The target was a WXG100 family type VII secretion target from Pseudonocardia.

Target sequence: MTDYPPATMRVSPRALPAMRAAYDRALDDLGAELRALRDVGHLAGPWLGDPVSQETFEFYNRRVMDAPDGPYHALLAYEAELVRVRDQLATMEADYRRTEGENVELWGRRL

Starting nanobody binder, numbered sequentially along its chain: QVQLQESGGGLVQPGGSLRLSCAASGTIFRLQALGWYRQAPGKERELVASISARGLTGYAESVEGRFTISRDNVKNTLYLQMNSLKPEDTAMYYCRDFVSGSWGQGTQVTVSS

The two are predicted to dock like this:
Amino acid sequence: MTDYPPATMRVSPRALPAMRAAYDRALDDLGAELRALRDVGHLAGPWLGDPVSQETFEFYNRRVMDAPDGPYHALLAYEAELVRVRDQLATMEADYRRTEGENVELWGRRL
Amino acid sequence: QVQLQESGGGLVQPGGSLRLSCAASGTIFRLQALGWYRQAPGKERELVASISARGLTGYAESVEGRFTISRDNVKNTLYLQMNSLKPEDTAMYYCRDFVSGSWGQGTQVTVSS
């Protein structure tokens, strides 16, 4: 089970862009892994050329891609949870930027 | 709690088309990772198509180019457009939410002359 930040969390406004960016990078890495797993599952098994390679391809699809408790499904679920946290951080970031924009507008009128 | 309800199955001739629907509730639909499985009599369930939370689609080799997975966030509905259907596509079709692990009850697709 992967640890996630709480659904509602308190962070320094200065940390929010870096935290959101870190989740974006993690999601990019995970997306690359999901694409890799998917693409291996599309390999033309007959083209592997021998019984061991064919049996490995069939095992890969059954255990890695198709199994409901397998790695592909686990990564899909993990991605969905990372997206949820990333979206929460992005919402917090937007709220701070809106509040900060209002303060900058007020300061600009004084200046 | 995620709840899933499939519909749209039926009897169709080879070469025909069907669109399956899966109505989802109980989570924020746009954040879900969802998929379609099928199970023919005497066989294990196999993954047919998947769509990740960020929209990455994947297809079993046997259906690629013929089936299209999609979702509608307004209707909270997952779709499987099935074209150029073959007798080998005959199976019970299930949708699944990968986050909760929940399954629907299934909808039968039968492709025969």

All structures and binding effects described here were computed, and none was measured in a laboratory.

In round 1 the binder was changed by L31F/V99F, and its predicted binding was impaired. The binder's Leu31, in CDR1, had rested against the target's Arg84, while Val99, in CDR3, had only grazed the target's Ala77, Ala80 and Glu81. With both replaced by phenylalanine, the binder could not be placed reliably on the target, so there were no new contacts to read. Either ring might have been responsible, and the starting design remained the best design so far.

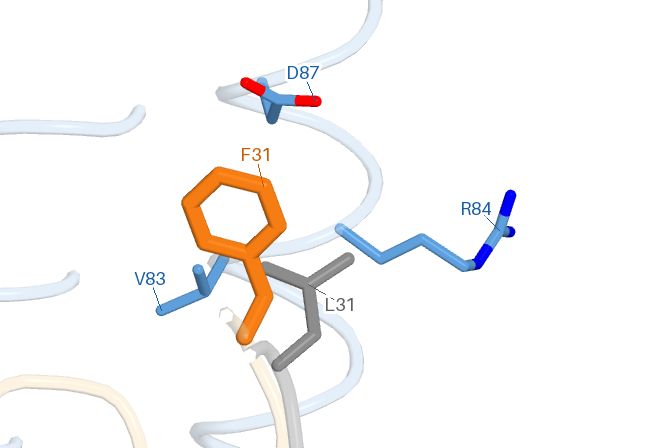
L31F near the target's Val83, Arg84 and Asp87, with the old side chain gray, the new one orange and target residues blue. Throughout, dashed lines are the polar contacts of just the one model drawn; a bond that most other predictions lack is treated as absent in the text.

Once R54W was introduced in round 2, the predicted interaction weakened sharply. Arg54, in the binder's CDR2, had hydrogen-bonded to the backbone of the target's Leu27, lain against Leu27, Glu79 and Val83, and formed a salt bridge with Asp28. Arginine can do all this because it carries a charged tip on a long, flexible stem. Tryptophan is rigid and uncharged, which may explain why no dependable binding arrangement emerged.

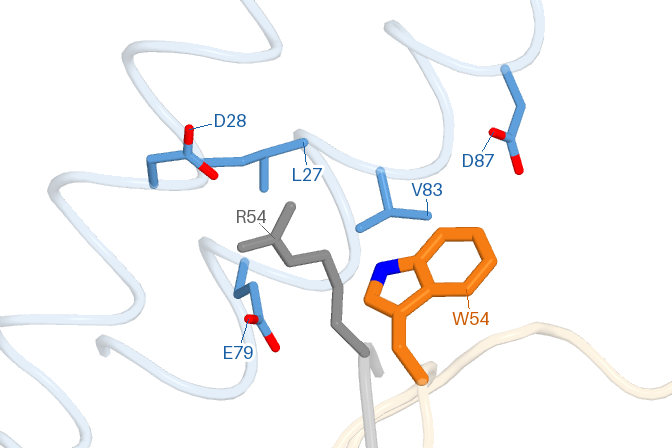
R54W overlaid on the earlier pose, near the target's Leu27, Asp28, Glu79 and Val83.

With R54K/T57P in round 3, the binder was expected to grip the target far worse. Its position on the target became uncertain. Lysine kept the charge of Arg54 but lacked its broad hydrogen-bonding tip. Thr57, also in CDR2, had used its backbone to hydrogen-bond to the target's Arg38, and proline both restricts the backbone and removes its amide hydrogen. Either edit could have done the damage.

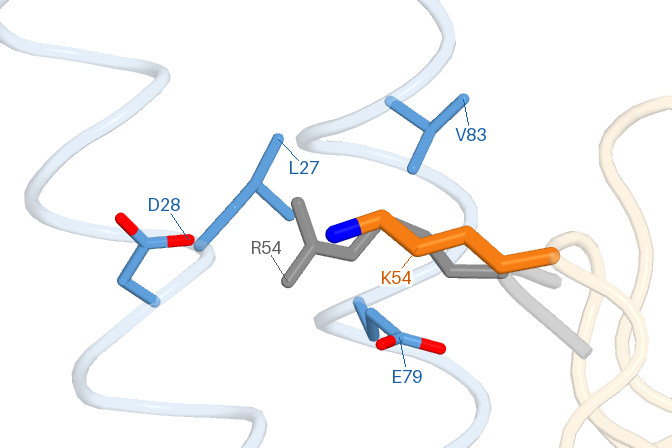
R54K overlaid on the earlier pose, beside the target's Leu27, Asp28, Glu79 and Val83.

Round 4 tried L56F, and the modelled binder was likely much looser than the best design so far. Leu56, in CDR2, had nestled against Leu34, Arg35 and Arg38 along a target helix. Phenylalanine is also hydrophobic, yet it gave no trustworthy complex. The likely lesson was about shape: a flat ring may not fit where a smaller, branched side chain did.

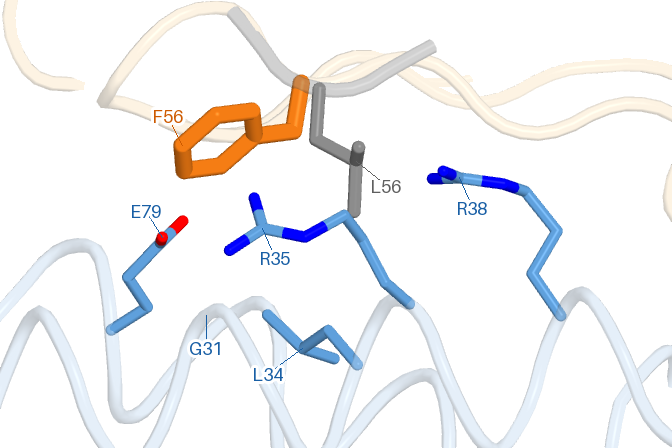
L56F among the target's Leu34, Arg35 and Arg38.

With L31E/A53Y in round 5, the predicted complex seemed far more loosely bound. The binder's Ala53, in CDR2, had sat against the target's Ala80 and made a backbone hydrogen bond to Glu79, so tyrosine may have crowded a close approach. Glutamate at binder position 31 might have paired with the target's Arg84, but it could equally have been repelled by Asp87. The structure was too uncertain to test either idea.

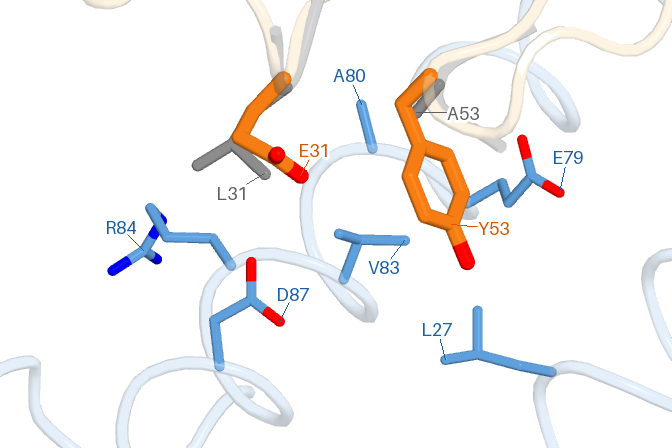
L31E/A53Y overlaid on the earlier pose, near the target's Glu79, Ala80, Arg84 and Asp87.

In round 6 the binder was changed by R54H, and a large loss of predicted binding followed. No clear placement was found. Histidine is shorter than arginine and mostly uncharged at neutral pH, so it probably could not replace the binder's links to the target's Asp28 and Leu27 backbone.

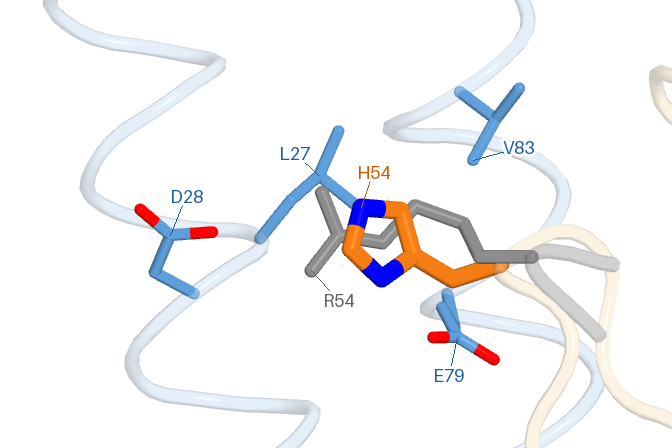
R54H beside the target's Leu27, Asp28, Glu79 and Val83.

Once A33I was introduced in round 7, the computed interaction became much weaker. The binder's Ala33, in CDR1, had touched the target's Leu76. Isoleucine might seem a natural partner for leucine, but the variant had no well-defined place on the target. Where a methyl group already reaches the opposing surface, extra carbons can hold the partners apart, and that plausibly happened here.

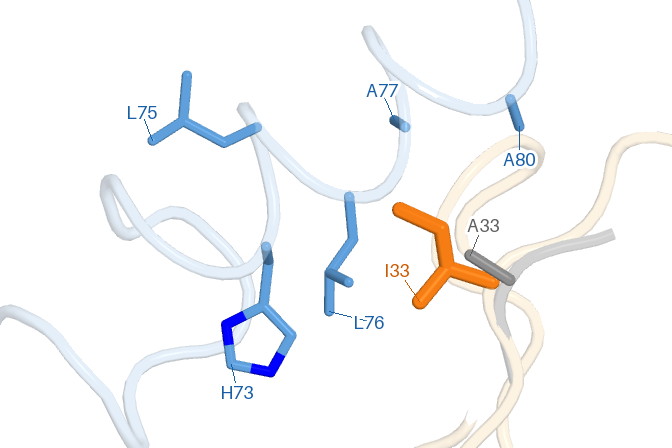
A33I overlaid on the earlier pose, near the target's His73, Leu76 and Ala77.

With F98P in round 8, the binder was predicted to hold the target far less well. Phe98, in CDR3, had laid its ring against the target's His73 and Leu76. Proline removed that ring and constrained the loop's backbone. Either effect could have mattered, and the resulting model was too doubtful to separate them.

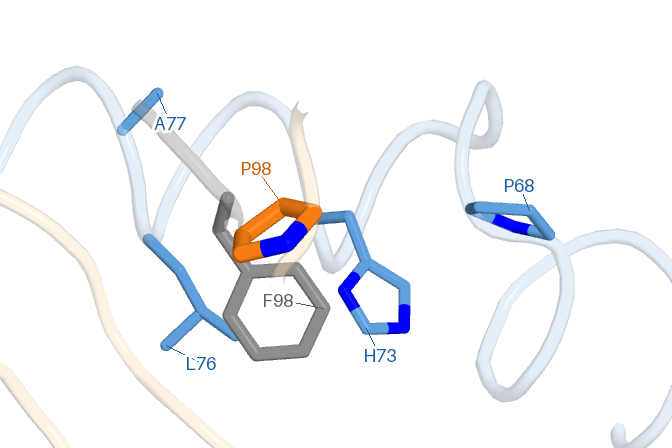
F98P near the target's Pro68, His73, Leu76 and Ala77.

Round 9 tried Y59M/F98I, which was predicted to bind much more loosely than the best design so far. The binder's Tyr59, in CDR2, had hydrogen-bonded to the target's His42 through its backbone, something methionine could in principle also do. Isoleucine kept position 98 hydrophobic but lost the flat face that had met the target's His73 and Leu76. With paired edits and no reliable structure, the cause stayed unresolved.

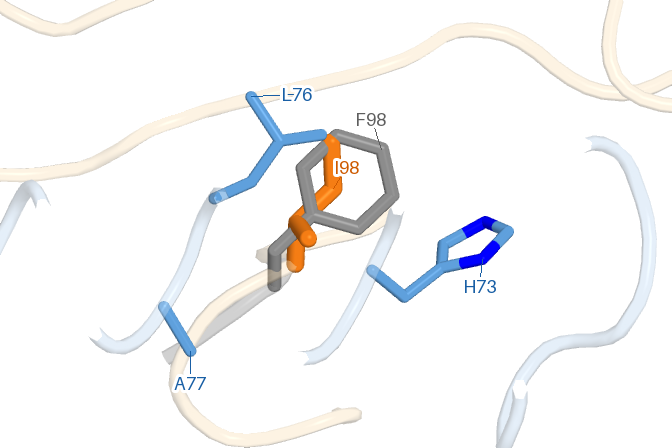
F98I overlaid on the earlier pose, beside the target's His73, Leu76 and Ala77.

With A33V/V99I in round 10, the modelled complex seemed much more loosely bound. Its geometry could not be pinned down. Each edit added a little bulk to the binder, one facing the target's Leu76 and the other near Ala77, Ala80 and Glu81. Crowding at position 33 would agree with the A33I result, although a contribution from V99I could not be excluded.

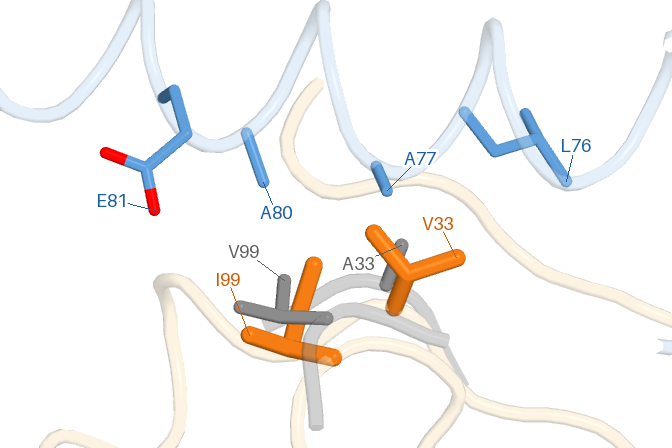
A33V/V99I near the target's Leu76, Ala77, Ala80 and Glu81.

In round 11 the binder was changed by L31F/S52K, and predicted binding was severely impaired. Ser52, in the binder's CDR2, had hydrogen-bonded to the target's Glu79. Lysine offered a complementary charge but was perhaps too long for a gap that serine already spanned. No credible complex emerged, and because phenylalanine again replaced the leucine facing the target's Arg84, the loss could not be assigned to lysine alone.

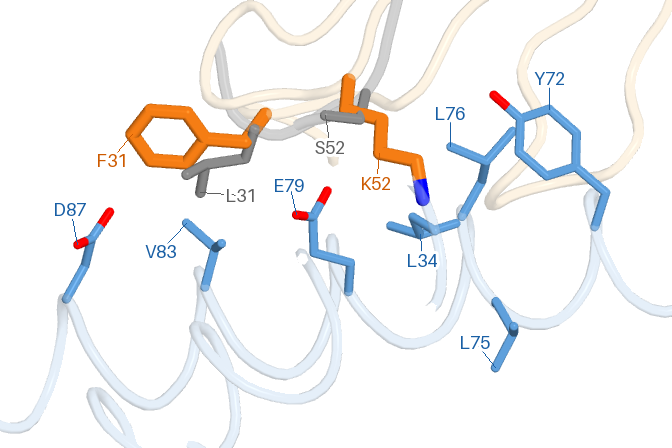
L31F/S52K overlaid on the earlier pose, near the target's Leu76, Glu79, Val83 and Asp87.

Once A33L was introduced in round 12, the predicted interaction weakened. The binder took up a different position, in which Leu33 touched the target's Glu102 and Asn103 instead of Leu76. These contacts belonged to another binding arrangement, so they were no addition to the original interface. Together with the isoleucine and valine variants, this suggested that the original site had little room beyond alanine.

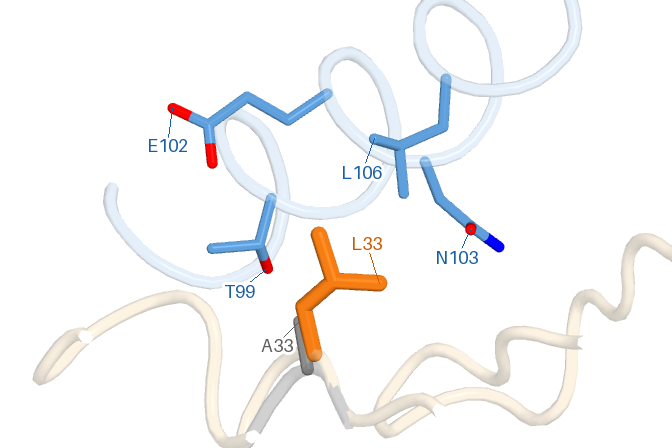
A33L with the old binder overlaid on the new pose, near the target's Glu102 and Asn103.

With A53T in round 13, the binder was expected to grip the target about the same. Thr53 kept the backbone hydrogen bond to the target's Glu79 and the contact with Ala80, and it also reached Val83. A small branched side chain evidently fitted, but the added contact brought no net gain, perhaps because of the cost of putting a hydroxyl against a nonpolar patch. The edit was not carried forward.

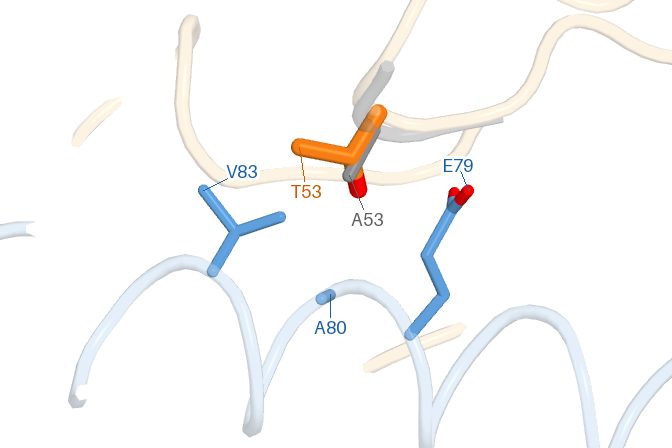
A53T beside the target's Glu79, Ala80 and Val83.

Round 14 tried A53K/F98Y, and the computed binder was likely far looser than the best design so far. Lysine put a long, charged side chain where the binder's alanine had met the target's Ala80. Tyrosine added a hydroxyl to the ring that had lain against the target's His73 and Leu76. Either might have been hard to accommodate, but the binder's placement was too ambiguous to tell.

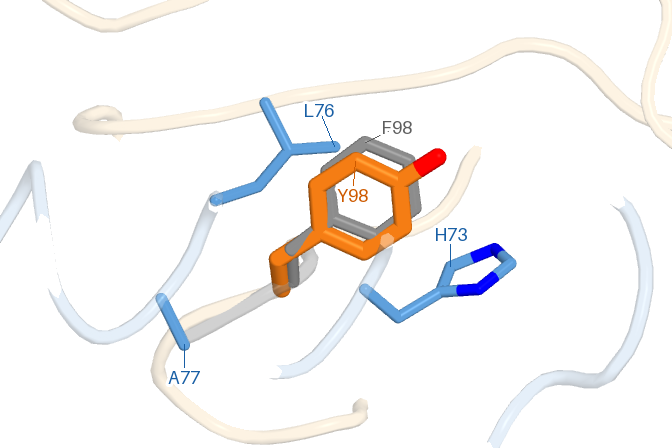
F98Y overlaid on the earlier pose, near the target's His73, Leu76 and Ala77.

With L31Y in round 15, the predicted complex seemed more tightly bound. Where leucine had touched only the target's Arg84, Tyr31 lay across Val83, Arg84 and Asp87 and hydrogen-bonded to Asp87. Tyrosine appeared to suit this mixed surface, with a ring for the nonpolar parts and a hydroxyl for the carboxylate. Phenylalanine lacks that hydroxyl, but it had only been tried alongside other edits, so the two were never directly compared. The L31Y variant became the best design so far.

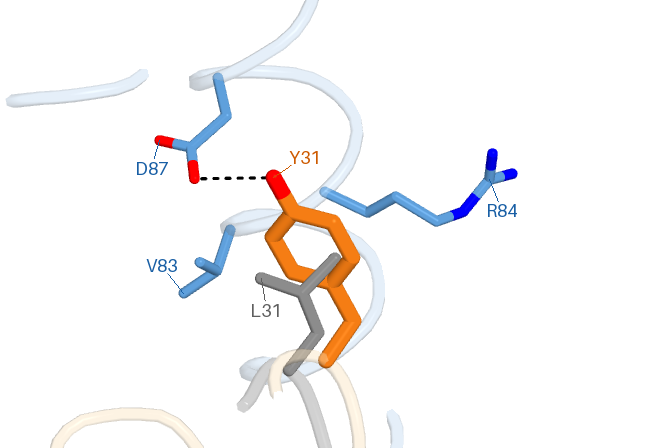
L31Y beside the target's Val83, Arg84 and Asp87.

In round 16 that binder was changed by R54E/V99I, and predicted binding fell steeply. In the L31Y design, the binder's Arg54 had formed its salt bridge with the target's Glu79 rather than Asp28, and Val99 had rested against Glu81. Glutamate at position 54 brought a negative charge close to both Asp28 and Glu79. Repulsion was a reasonable explanation, though no firm structure supported it and V99I was present too.

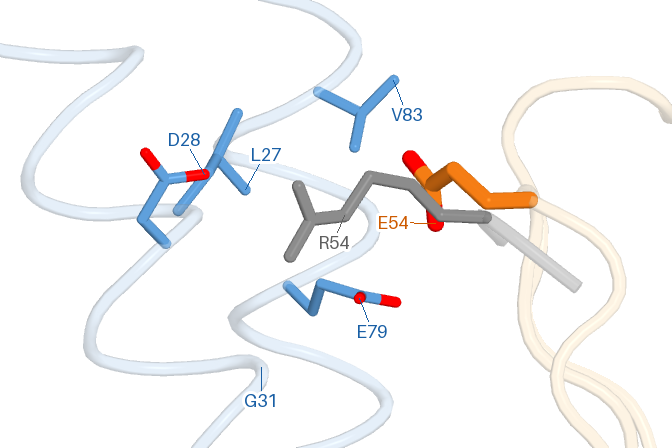
R54E overlaid on the earlier pose, near the target's Leu27, Asp28, Glu79 and Val83.

Once Y31T/R54L was introduced in round 17, the modelled interaction weakened. The binder's Thr31 touched only the target's Val83, giving up Arg84 and Asp87. Leu54 still lay against the target's Leu27, Glu79 and Val83, as arginine had, but made neither the hydrogen bond nor the salt bridge. A new hydrogen bond from the binder's framework Glu64 to the target's His42 did not make up the difference. Nonpolar contact seemed enough to keep the binder in place, although the cost could not be divided between the edits.

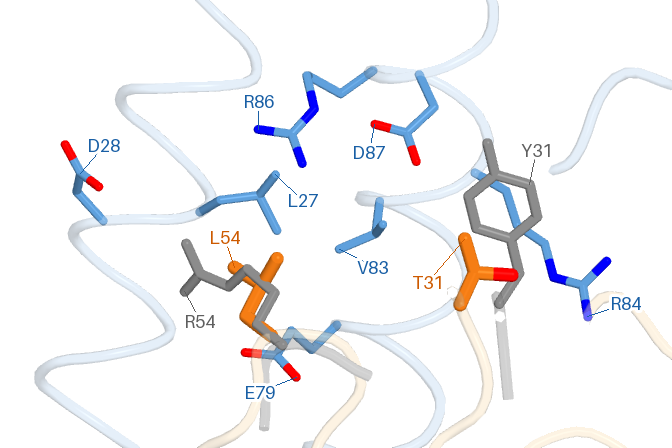
Y31T/R54L near the target's Leu27, Glu79, Val83, Arg84 and Asp87.

With R54Y in round 18, the binder was predicted to grip the target far worse. Like tryptophan and histidine before it, tyrosine left the complex poorly defined. A ring seemed unable to follow arginine's path along the target's Leu27 and Val83, and a hydroxyl could not replace the salt bridge to Glu79. The L31Y design remained the best design so far.

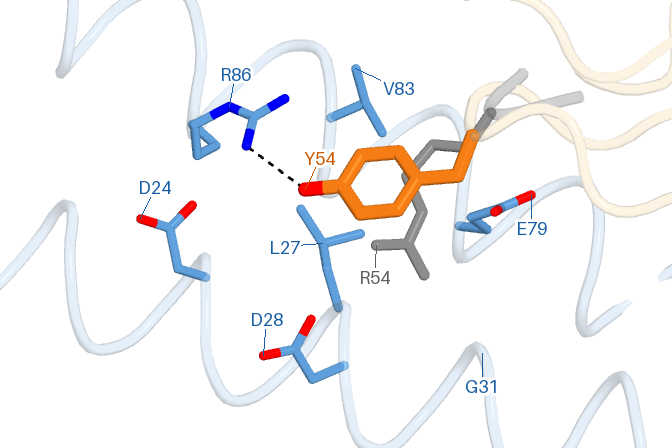
R54Y among the target's Leu27, Asp28, Glu79 and Val83.

Round 19 tried A53V/G58Y, and the modelled binder was likely far tighter than the best design so far. The binder's Gly58, in CDR2, had scarcely reached the target's Arg38 and Tyr72. Tyr58 filled that space, meeting Arg38, His42, Met65 and Tyr72 and hydrogen-bonding to Asp66. Val53 lay against the target's Glu79, Ala80 and Val83, a wholly nonpolar counterpart of the earlier threonine, although alanine's backbone hydrogen bond to Glu79 was gone.

The neighboring contacts shifted as well. The binder's Ser50 moved its hydrogen bond from the target's Tyr72 to His73, and its Glu64 bonded to His42, while its Leu47 lost touch with Tyr72 and its Phe98 with Leu76. The broad new surface of Tyr58 was an appealing explanation for the gain, but neither edit was tried alone. Both were kept.

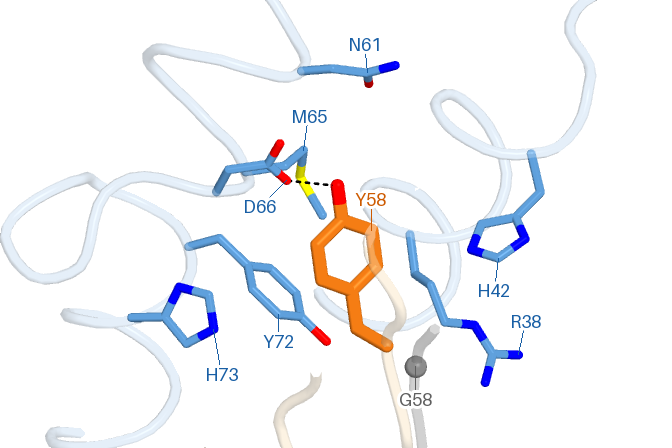
G58Y among the target's Arg38, His42, Met65, Asp66 and Tyr72.

The best design overall therefore carried L31Y/A53V/G58Y. It was predicted to bind far better than the starting design, and its interface was modelled with confidence.

Final binder sequence: QVQLQESGGGLVQPGGSLRLSCAASGTIFRYQALGWYRQAPGKERELVASISVRGLTYYAESVEGRFTISRDNVKNTLYLQMNSLKPEDTAMYYCRDFVSGSWGQGTQVTVSS

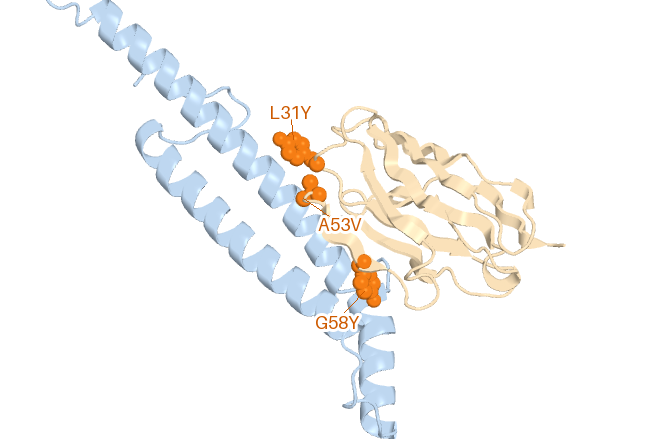
The whole final complex, with the target pale blue, the binder pale orange and the side chains that differ from the start as orange spheres.

Taken together, the predictions favored a binder that met this largely helical surface mainly through CDR2, supported by CDR1 and CDR3. Within CDR2, they favored arginine at position 54, to lie along the target's Leu27 and Val83 and reach a nearby carboxylate, and leucine at 56, against Leu34, Arg35 and Arg38. Valine at 53 and tyrosine at 58 were favored as a pair, the former facing Ala80 and Val83 and the latter filling the space by Arg38, His42, Met65 and Tyr72 while bonding to Asp66.

In CDR1, the predictions favored tyrosine at 31, across the target's Val83, Arg84 and Asp87, and alanine at 33, against Leu76. In CDR3, no variant improved on Phe98 against the target's His73. The binder's Tyr37, Arg96 and Trp103 met the target's loop at Pro68, and its Thr57 backbone held Arg38, though none of these was edited alone.

The clearest things to avoid were rings at binder positions 54 and 56, extra bulk at 33 and proline at 98. Long side chains at 52 and 53, a negative charge at 54 and proline at 57 also fared badly, but only in paired edits. Added size was favored where there seemed to be room for it and where a polar tip could find a partner on the target.